# Pairing a minibinder with a strand edge of a Pseudomonas lipoprotein

An exposed β-strand edge poses two chemical problems at once. Its backbone needs hydrogen-bond partners in the right register, while the side chains on either side need a surface that matches their shape and polarity. The target here, a lipoprotein from the Pseudomonas syringae group (possibly a single domain of it), presented such an edge to a 68-residue minibinder.

Target sequence: MEFSGWAIDTANQDAPKEIRLRLSGYKGTPTTFKDPVIVDRPDLVKVFNNEKLLKTGFALKADLSPLESGGYSVVIEIPGTTSSTLCQTKVLLVIE

Starting binder: GIYIALIIRDPDGERVVVAAYVAGYTEEDREELERRRRRRLAAMRKPPTDEEITTAFAEVVKEFLAEQ

This is the structural model for those sequences.
């Protein structure tokens, strides 16, 4: 399963330093996927007129085969120095 | 805050889920941004690539911010 797109830290007007994918099931600890491929997005540099946004793209191939069947909330985690920002996408991913 | 555009694809590439996260925006604002994104993509003469889908969202976000 492929997860791709872009992320912007609006406080710093640059790319987040790290992006993680979290899949949160009904119970248990969330499953986290780390280290997406960073993708250059010169189009976002142009849209926002900001050269700091070049490395805002990401792509992650996640192997979901270890996950039990069920519904999973899709959350993007942006790690910070003190704590992570958890971005609730409101997508429910159903794994058969 | 954090702004995100996200595309989720099945391994076969047939199913596409498009999502967004915009910190500090109301649900009404998110729905309006999504309507504007869909309108831009519907005007295209060819099916958009994943990059073009998420570029359209970035353009809509920029326009929405300029209206504030």

All structures and binding effects described here were predicted by computation, and none was measured.

The binder's first strand paired with the backbone of target E2, S4, W6, I8 and T10. On one side, binder I4, L6 and I8 faced a nonpolar patch that included target F3, F58, V74 and I76. On the other, the binder's second helix lay against target W6, R41, D43, V47 and F48. At each step, a script made three changes to the parent sequence, meaning the best binder up to that point.

## The margins of the paired strands

Step 1 made D10I, T54E and E59D. Binder D10 had grazed target M1, T54 had hydrogen-bonded to target W6 and R41, and E59 had rested against target V47. The modelled interface deteriorated sharply, and the parent sequence stayed. I10 reached target M1 and E54 formed a salt bridge with target R41, but binder T55 lost its own bond to that arginine. The new charge pair may have disturbed an existing polar network.

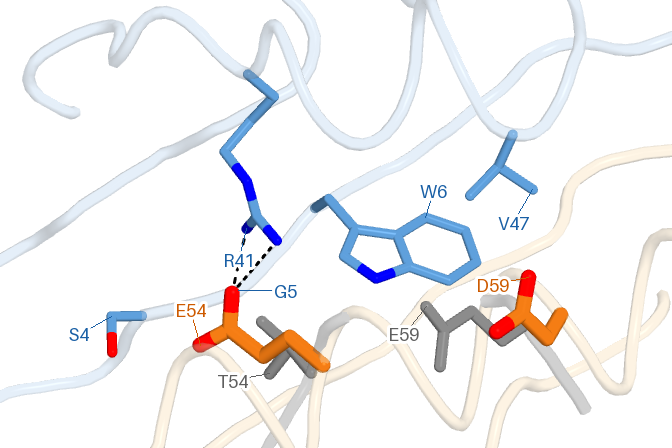
T54E and E59D near target W6, R41 and V47, with old side chains in gray, new ones in orange and target residues in blue. These views use one predicted model apiece and draw its polar contacts as dashes; the text goes by what most predictions agree on, which may be fewer bonds.

Step 2 combined G1Q, V17G and Y25V. Binder G1 had bonded through its backbone to target T10, V17 had touched target V91, and Y25, in a loop, had no lasting contact. The calculation favored this design, and it became the parent sequence. Q1 kept the backbone bonds and added packing against target T10, while G17 gave up its contact and V25 made none. Covering the strand's end may have helped, although effects within the binder's fold were also possible.

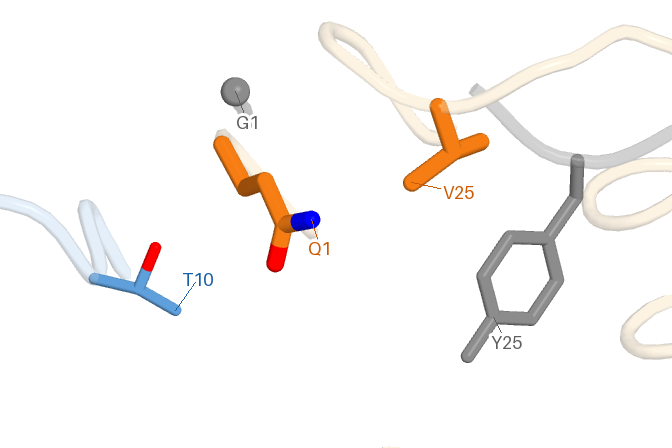
G1Q and Y25V, shown with target T10.

## The nonpolar patch beside the first strand

Step 3 introduced I4A, Y21V and E51Q. Binder I4 had touched target A7, I76 and C87, Y21 had lain on target C87 and Q88, and E51 had sat near the like charge of target D43. The predicted effect was neutral, so the changes were not kept. A4 reached only target A7, V21 met target C87 and T89, and Q51 removed the charge repulsion. Losses and gains may have cancelled.

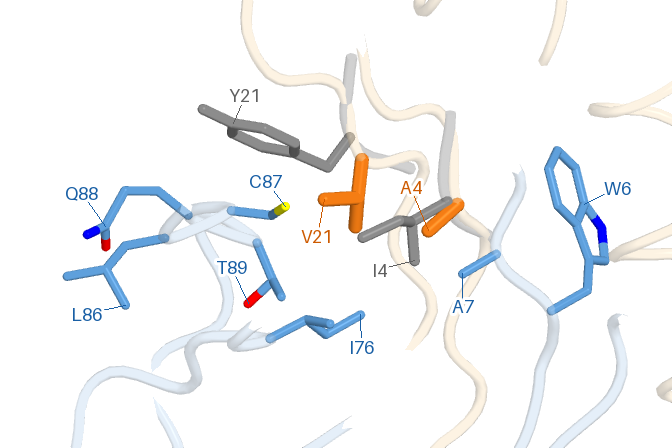
I4A and Y21V among target A7, I76, C87, Q88 and T89.

In step 4 the changes were L6K, R9K and L65A. Binder L6 had nestled against target F3 and F58, R9 had paired with the backbone of target E2, and L65 had brushed target T10. By the model, the result was far less likely to bind. K9 kept the pairing, but K6 left both aromatic rings for target T89. Placing a charge in this oily patch was the likeliest cost.

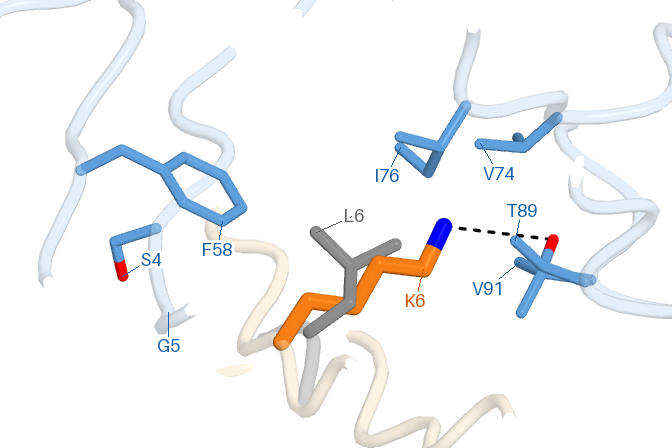
L6K beside target F58, V74, I76 and T89.

Step 5 tried L6N, T55W and A58K. Binder L6 had contacted target F3 and F58, T55 had hydrogen-bonded to target R41 and D43, and A58 had fitted against target W6 and F48. The combination was strongly disfavored by the calculation. No reliable placement of the binder emerged, leaving no contacts to interpret. Polarity at position 6 and bulk on the helix were both plausible causes.

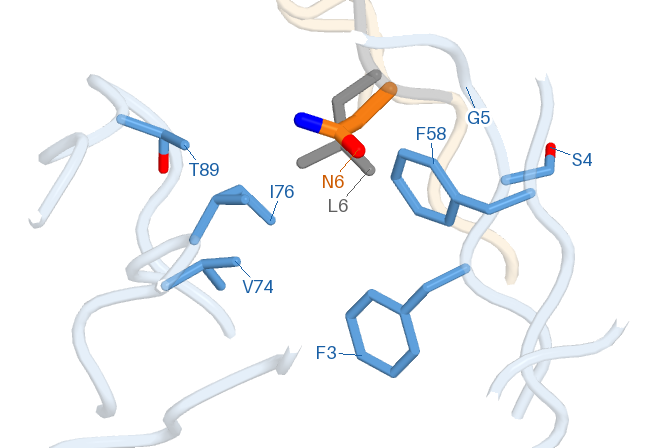
L6N with target F3, F58, V74 and I76.

Step 6 brought I4F, A5Y and Y21V. Binder I4 had met target A7, I76 and C87, A5 had paired with and touched target W6, and Y21 had covered target C87 and Q88. The predicted effect was strongly negative. F4 extended to target I19 and F58, Y5 stayed on target W6, and binder R30 came near the like charge of target K90. The new rings may have crowded the interface, since V21 had already appeared in a neutral step.

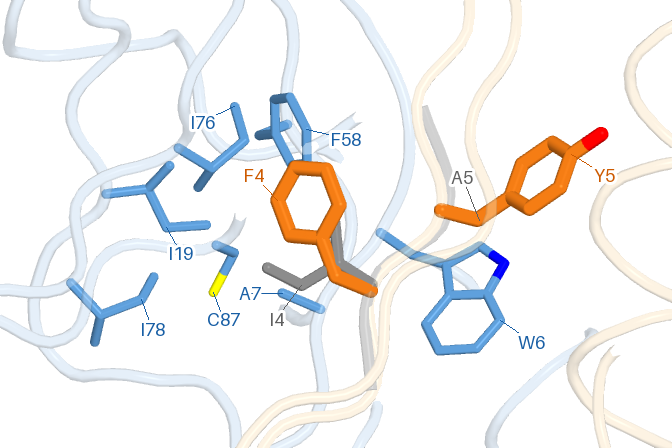
I4F and A5Y near target W6, A7, I19, F58 and I76.

## The surface around target W6 and the strand ends

Step 7 made I7V, I8V and A58I. Binder I7 had paired with target S4, binder I8 had spanned target M1, F3, V74 and V91, and A58 had faced target W6 and F48. The modelled interface deteriorated greatly. V7 kept its pairing, but V8 fell short of target V74 and V91. I58 added contact with target L44 and V47, while the helix lost hydrogen bonds to target R41 and D43. An underfilled patch, a displaced helix or both could have been responsible.

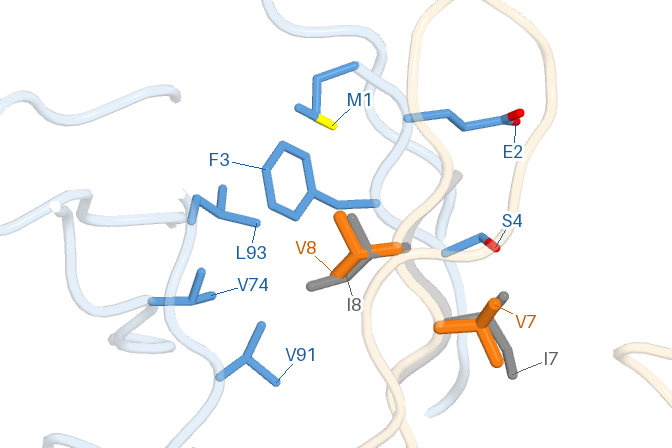
I8V and I7V with target M1, F3, S4, V74 and V91.

Step 8 combined A5L, R9I and T54L. Binder A5 and R9 had paired with target W6 and E2, respectively, and T54 had bonded to target W6 and R41. The model found this design about as likely to bind as the parent sequence, which was retained. The backbone bonds survived, and L54 lay against target G5, W6 and R41. That packing perhaps offset the lost hydrogen bond to the arginine.

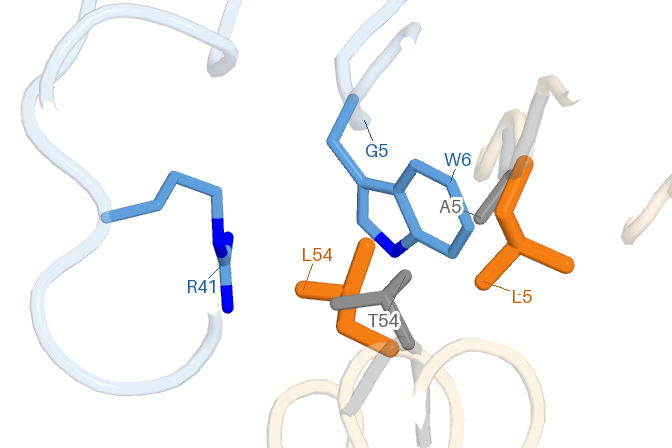
A5L and T54L beside target G5, W6 and R41.

Q1N, R9H and A19Y made up step 9. Binder Q1 had bonded to and covered target T10, R9 had paired with target E2, and A19 had skimmed target T89 and V91. The calculation disfavored the set heavily. N1 kept the bonds without the packing, Y19 met target V91, and binder I8 lost target M1 and V74. The bulky tyrosine may have lifted the neighboring strand from the patch.

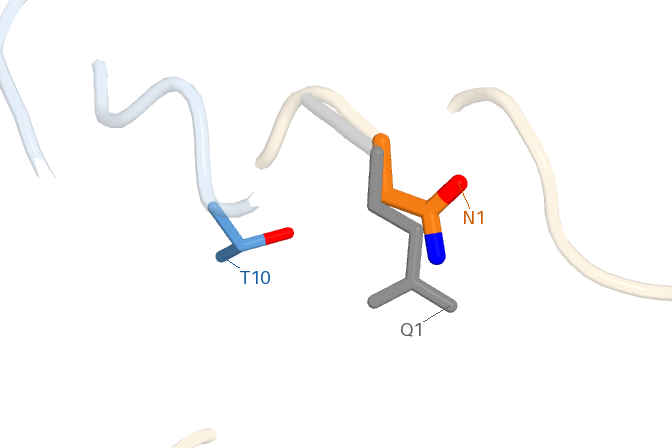
Q1N next to target T10.

Step 10 introduced Y21H, F57S and A58W. Binder Y21 had touched target C87 and Q88, F57 had leaned on target W6, and A58 had met target W6 and F48. Binding became much less likely in the model. H21 gained a hydrogen bond to the backbone of target Q88, but S57 scarcely reached target W6. Although W58 kept alanine's partners, the helix again lost bonds to target R41 and D43, suggesting that a large residue here pushed it out of position.

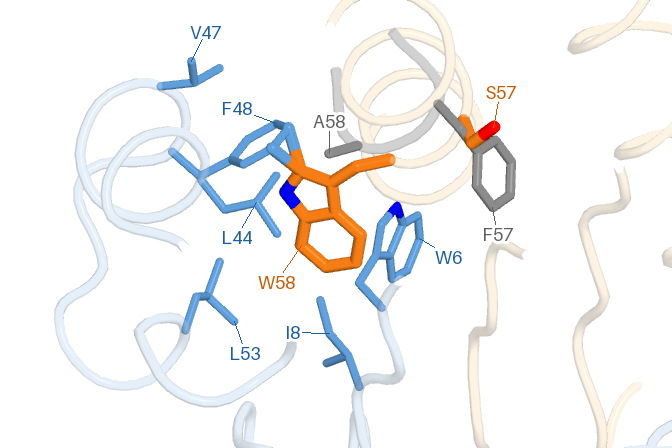
A58W and F57S among target W6, L44, V47 and F48.

## The second strand and the second helix

Step 11 tried Y21V, T54Q and K62A. Binder Y21 had rested on target C87 and Q88, T54 had bonded to target W6 and R41, and K62 had lain across target V47 and F48. The modelled interface improved, and all three changes entered the parent sequence. V21 touched target C87 and T89, and A62 kept lysine's partners. Q54 preserved threonine's bonds while adding packing against target W6. That blend of polar and nonpolar contact may have helped, but its contribution was not isolated.

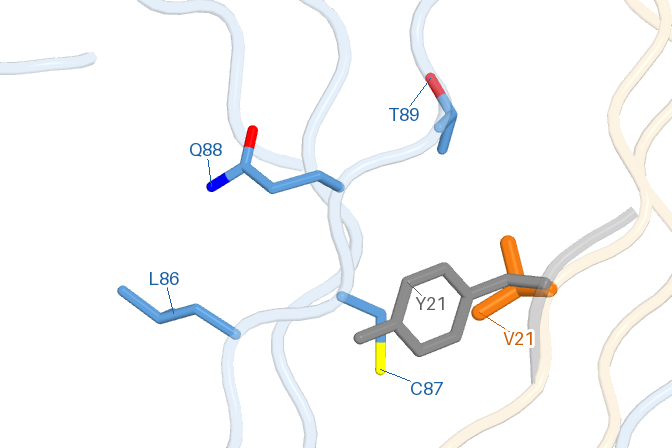
Y21V with target L86, C87, Q88 and T89.

Step 12 made Q54L, V61F and A62I. Binder Q54 had engaged target W6 and R41, V61 had touched target F48, and A62 had met target V47 and F48. The predicted effect was negative. L54 lay against target R41 without a hydrogen bond, F61 extended to target T10, and binder F57 lost target W6. Because leucine at 54 had been tolerated in step 8, the added bulk at 61 and 62 may have shared the blame.

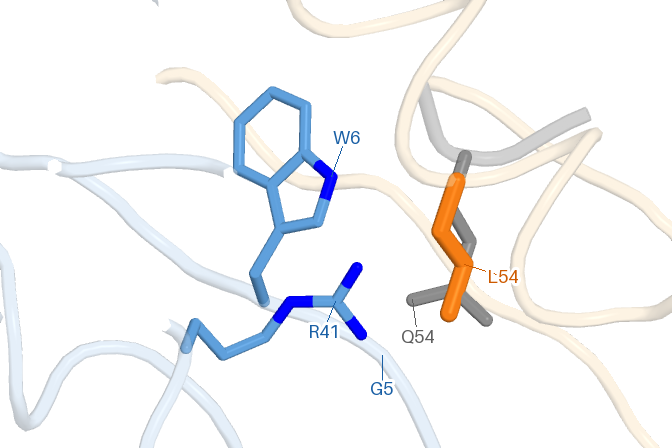
Q54L beside target G5, W6 and R41.

Step 13 brought R9Q, V21I and E59R. Binder R9 had paired with target E2, V21 had contacted target C87 and T89, and E59 had touched target V47. The calculation showed no clear preference, and the parent sequence stood. Those contacts persisted and I21 also reached target I76, though binder Q54 lost its packing against target W6. Tolerance of the charge reversal suggested that position 59 did not need an acid.

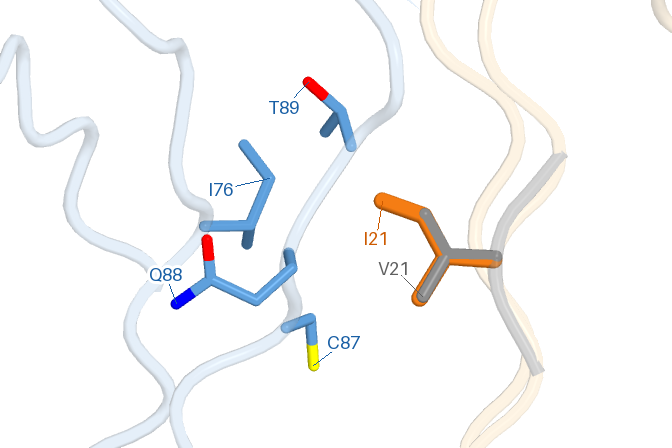
V21I near target I76, C87, Q88 and T89.

## Both faces of the first strand

In step 14 the changes were Y3E, A5I and Q54M. All three original residues had touched target W6, with Y3 also meeting target T10 and Q54 bonding to target R41. This design was less likely to bind, by the model. The strands stayed paired, but binder E3 and F57 no longer covered target W6, and M54 lacked the bond to target R41. Uncovering the tryptophan and losing that bond were both plausible costs.

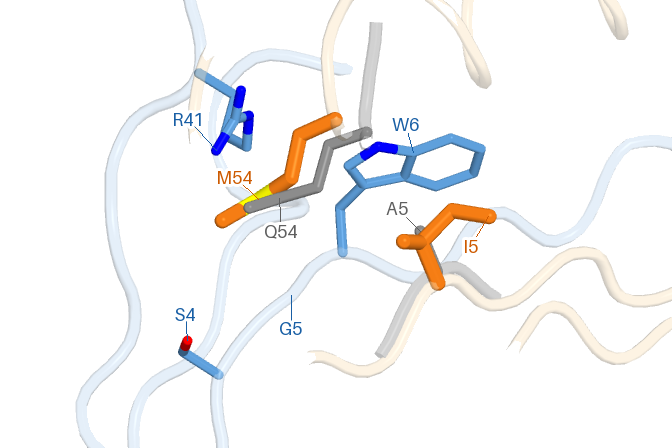
Q54M and A5I with target S4, G5, W6 and R41.

Step 15 combined I4L, L6T and V21E. Binder I4 had contacted target A7, F58 and I76, L6 had met target F3 and F58, and V21 had touched target C87 and T89. A large deterioration of the modelled interface followed. T6 bonded to the backbone of target S4 and touched target I76, but neither it nor L4 reached target F58, and E21 kept only target C87. A new hydrogen bond apparently could not repay the lost nonpolar contact.

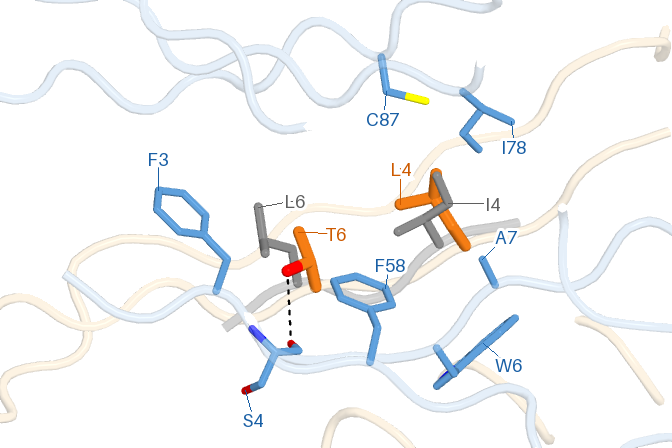
I4L and L6T among target F3, S4, A7, F58 and C87.

Step 16 introduced I2L, A5M and E59V, where the old residues had touched target I78, W6 and V47, respectively. The modelled interface was essentially level with that of the parent sequence, and the changes were set aside. Each position kept its partner and L2 added target D9 and T85, while binder I4 lost target F58. These sites seemed able to accept other nonpolar side chains without net benefit.

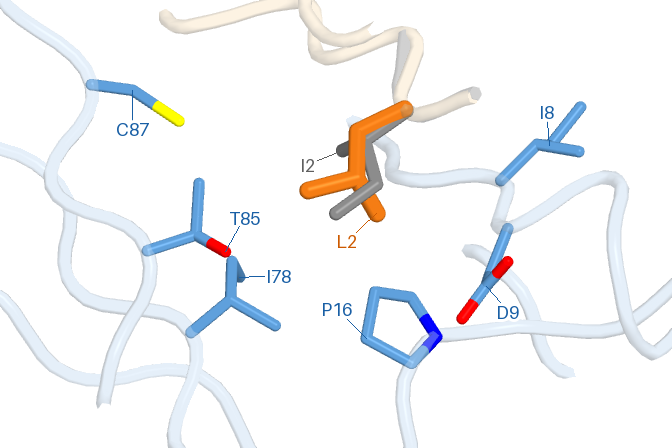
I2L near target D9, I78 and T85.

Step 17 made L6E, G17L and A19L. Binder L6 had sat against target F3 and F58, G17 had grazed target V91, and A19 had touched target T89. The predicted effect was severely negative. The binder adopted a different pose, with L17 and L19 of its second strand pairing with the target edge and covering the aromatic patch. E6 moved to target T89 and K90. The rearrangement may have avoided burying the acid.

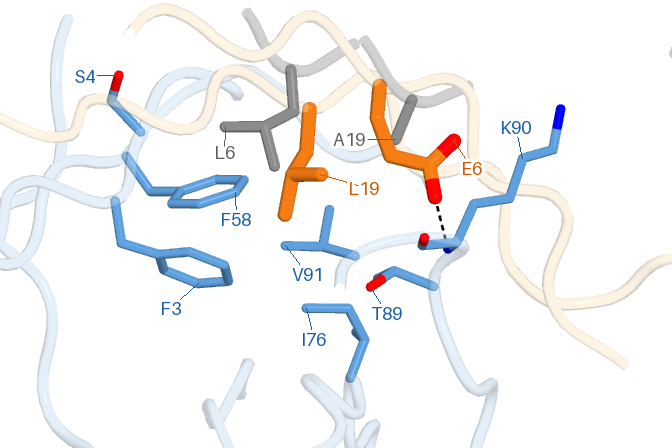
L6E and A19L near target F3, F58, T89 and K90, with the old binder laid onto the new pose.

Step 18 tried I2Q, L6S and V21R. Binder I2 had met target I78, L6 had contacted target F3 and F58, and V21 had covered target C87 and T89. The calculation disfavored this design by a wide margin and could not settle on a trustworthy complex. Making all three positions polar probably removed too much of the binder's hydrophobic face.

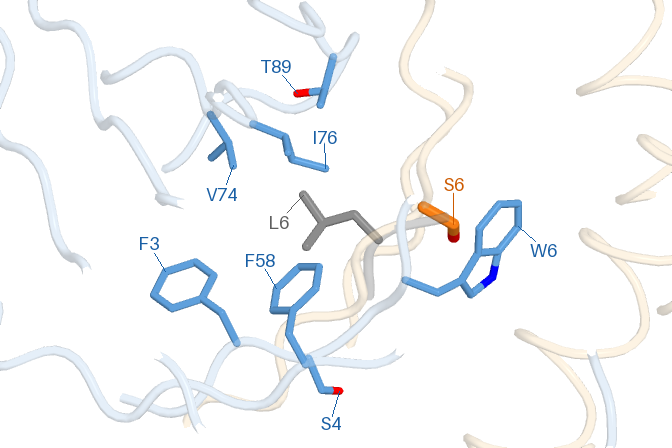
L6S with target F3, F58, V74 and I76.

Step 19 combined I2F, E59K and V61H, at positions that had touched target I78, V47 and F48, respectively. By the model, binding was far less likely. The binder's placement was too uncertain for contacts to explain why. Since a positive charge at 59 had been tolerated in step 13, the rings at 2 and 61 were the likelier causes.

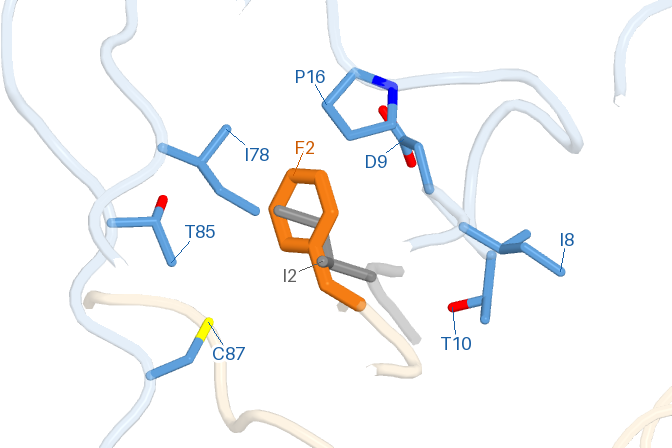
I2F among target D9, P16, I78 and T85.

## The interface as a whole

The best design came from step 11 and carried G1Q, V17G, Y21V, Y25V, T54Q and K62A. The calculation favored it strongly over the start and predicted its interface with confidence.

Final binder: QIYIALIIRDPDGERVGVAAVVAGVTEEDREELERRRRRRLAAMRKPPTDEEIQTAFAEVVAEFLAEQ

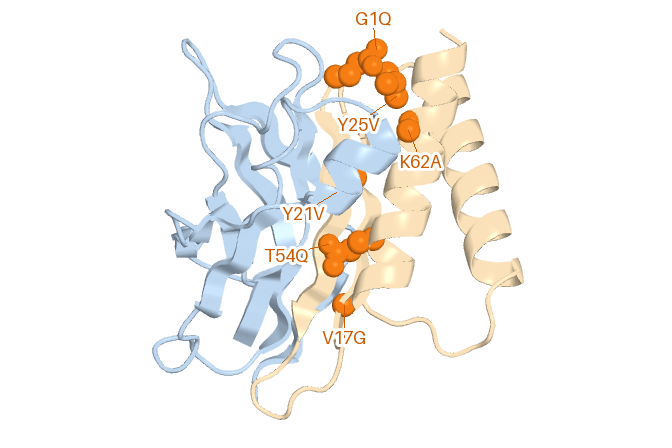
The final complex, with the target in pale blue, the binder in pale orange and side chains that differ from the start as orange spheres.

The predictions favored a binder strand paired along target E2 to T10, with aliphatic side chains at binder positions 4, 6 and 8 filling the adjacent patch. Leucine at 6, against target F3 and F58, had the strongest support: every design with a polar or charged replacement fared far worse, though each carried other changes too. Isoleucine suited positions 4 and 8, valine or isoleucine suited 21, and glutamine at 1 covered target T10.

Around target W6, the favored binder had aromatic residues at 3 and 57 and a glutamine at 54 that also bonded to target R41. Small side chains at binder 58, 61 and 62 fitted against the target helix bearing V47 and F48, while binder positions 5, 9 and 59 tolerated several substitutions. The predictions argued against combinations that enlarged binder A58, shortened binder I8, introduced rings at 4, 19 or 61, or turned polar groups toward the target's aromatic patch.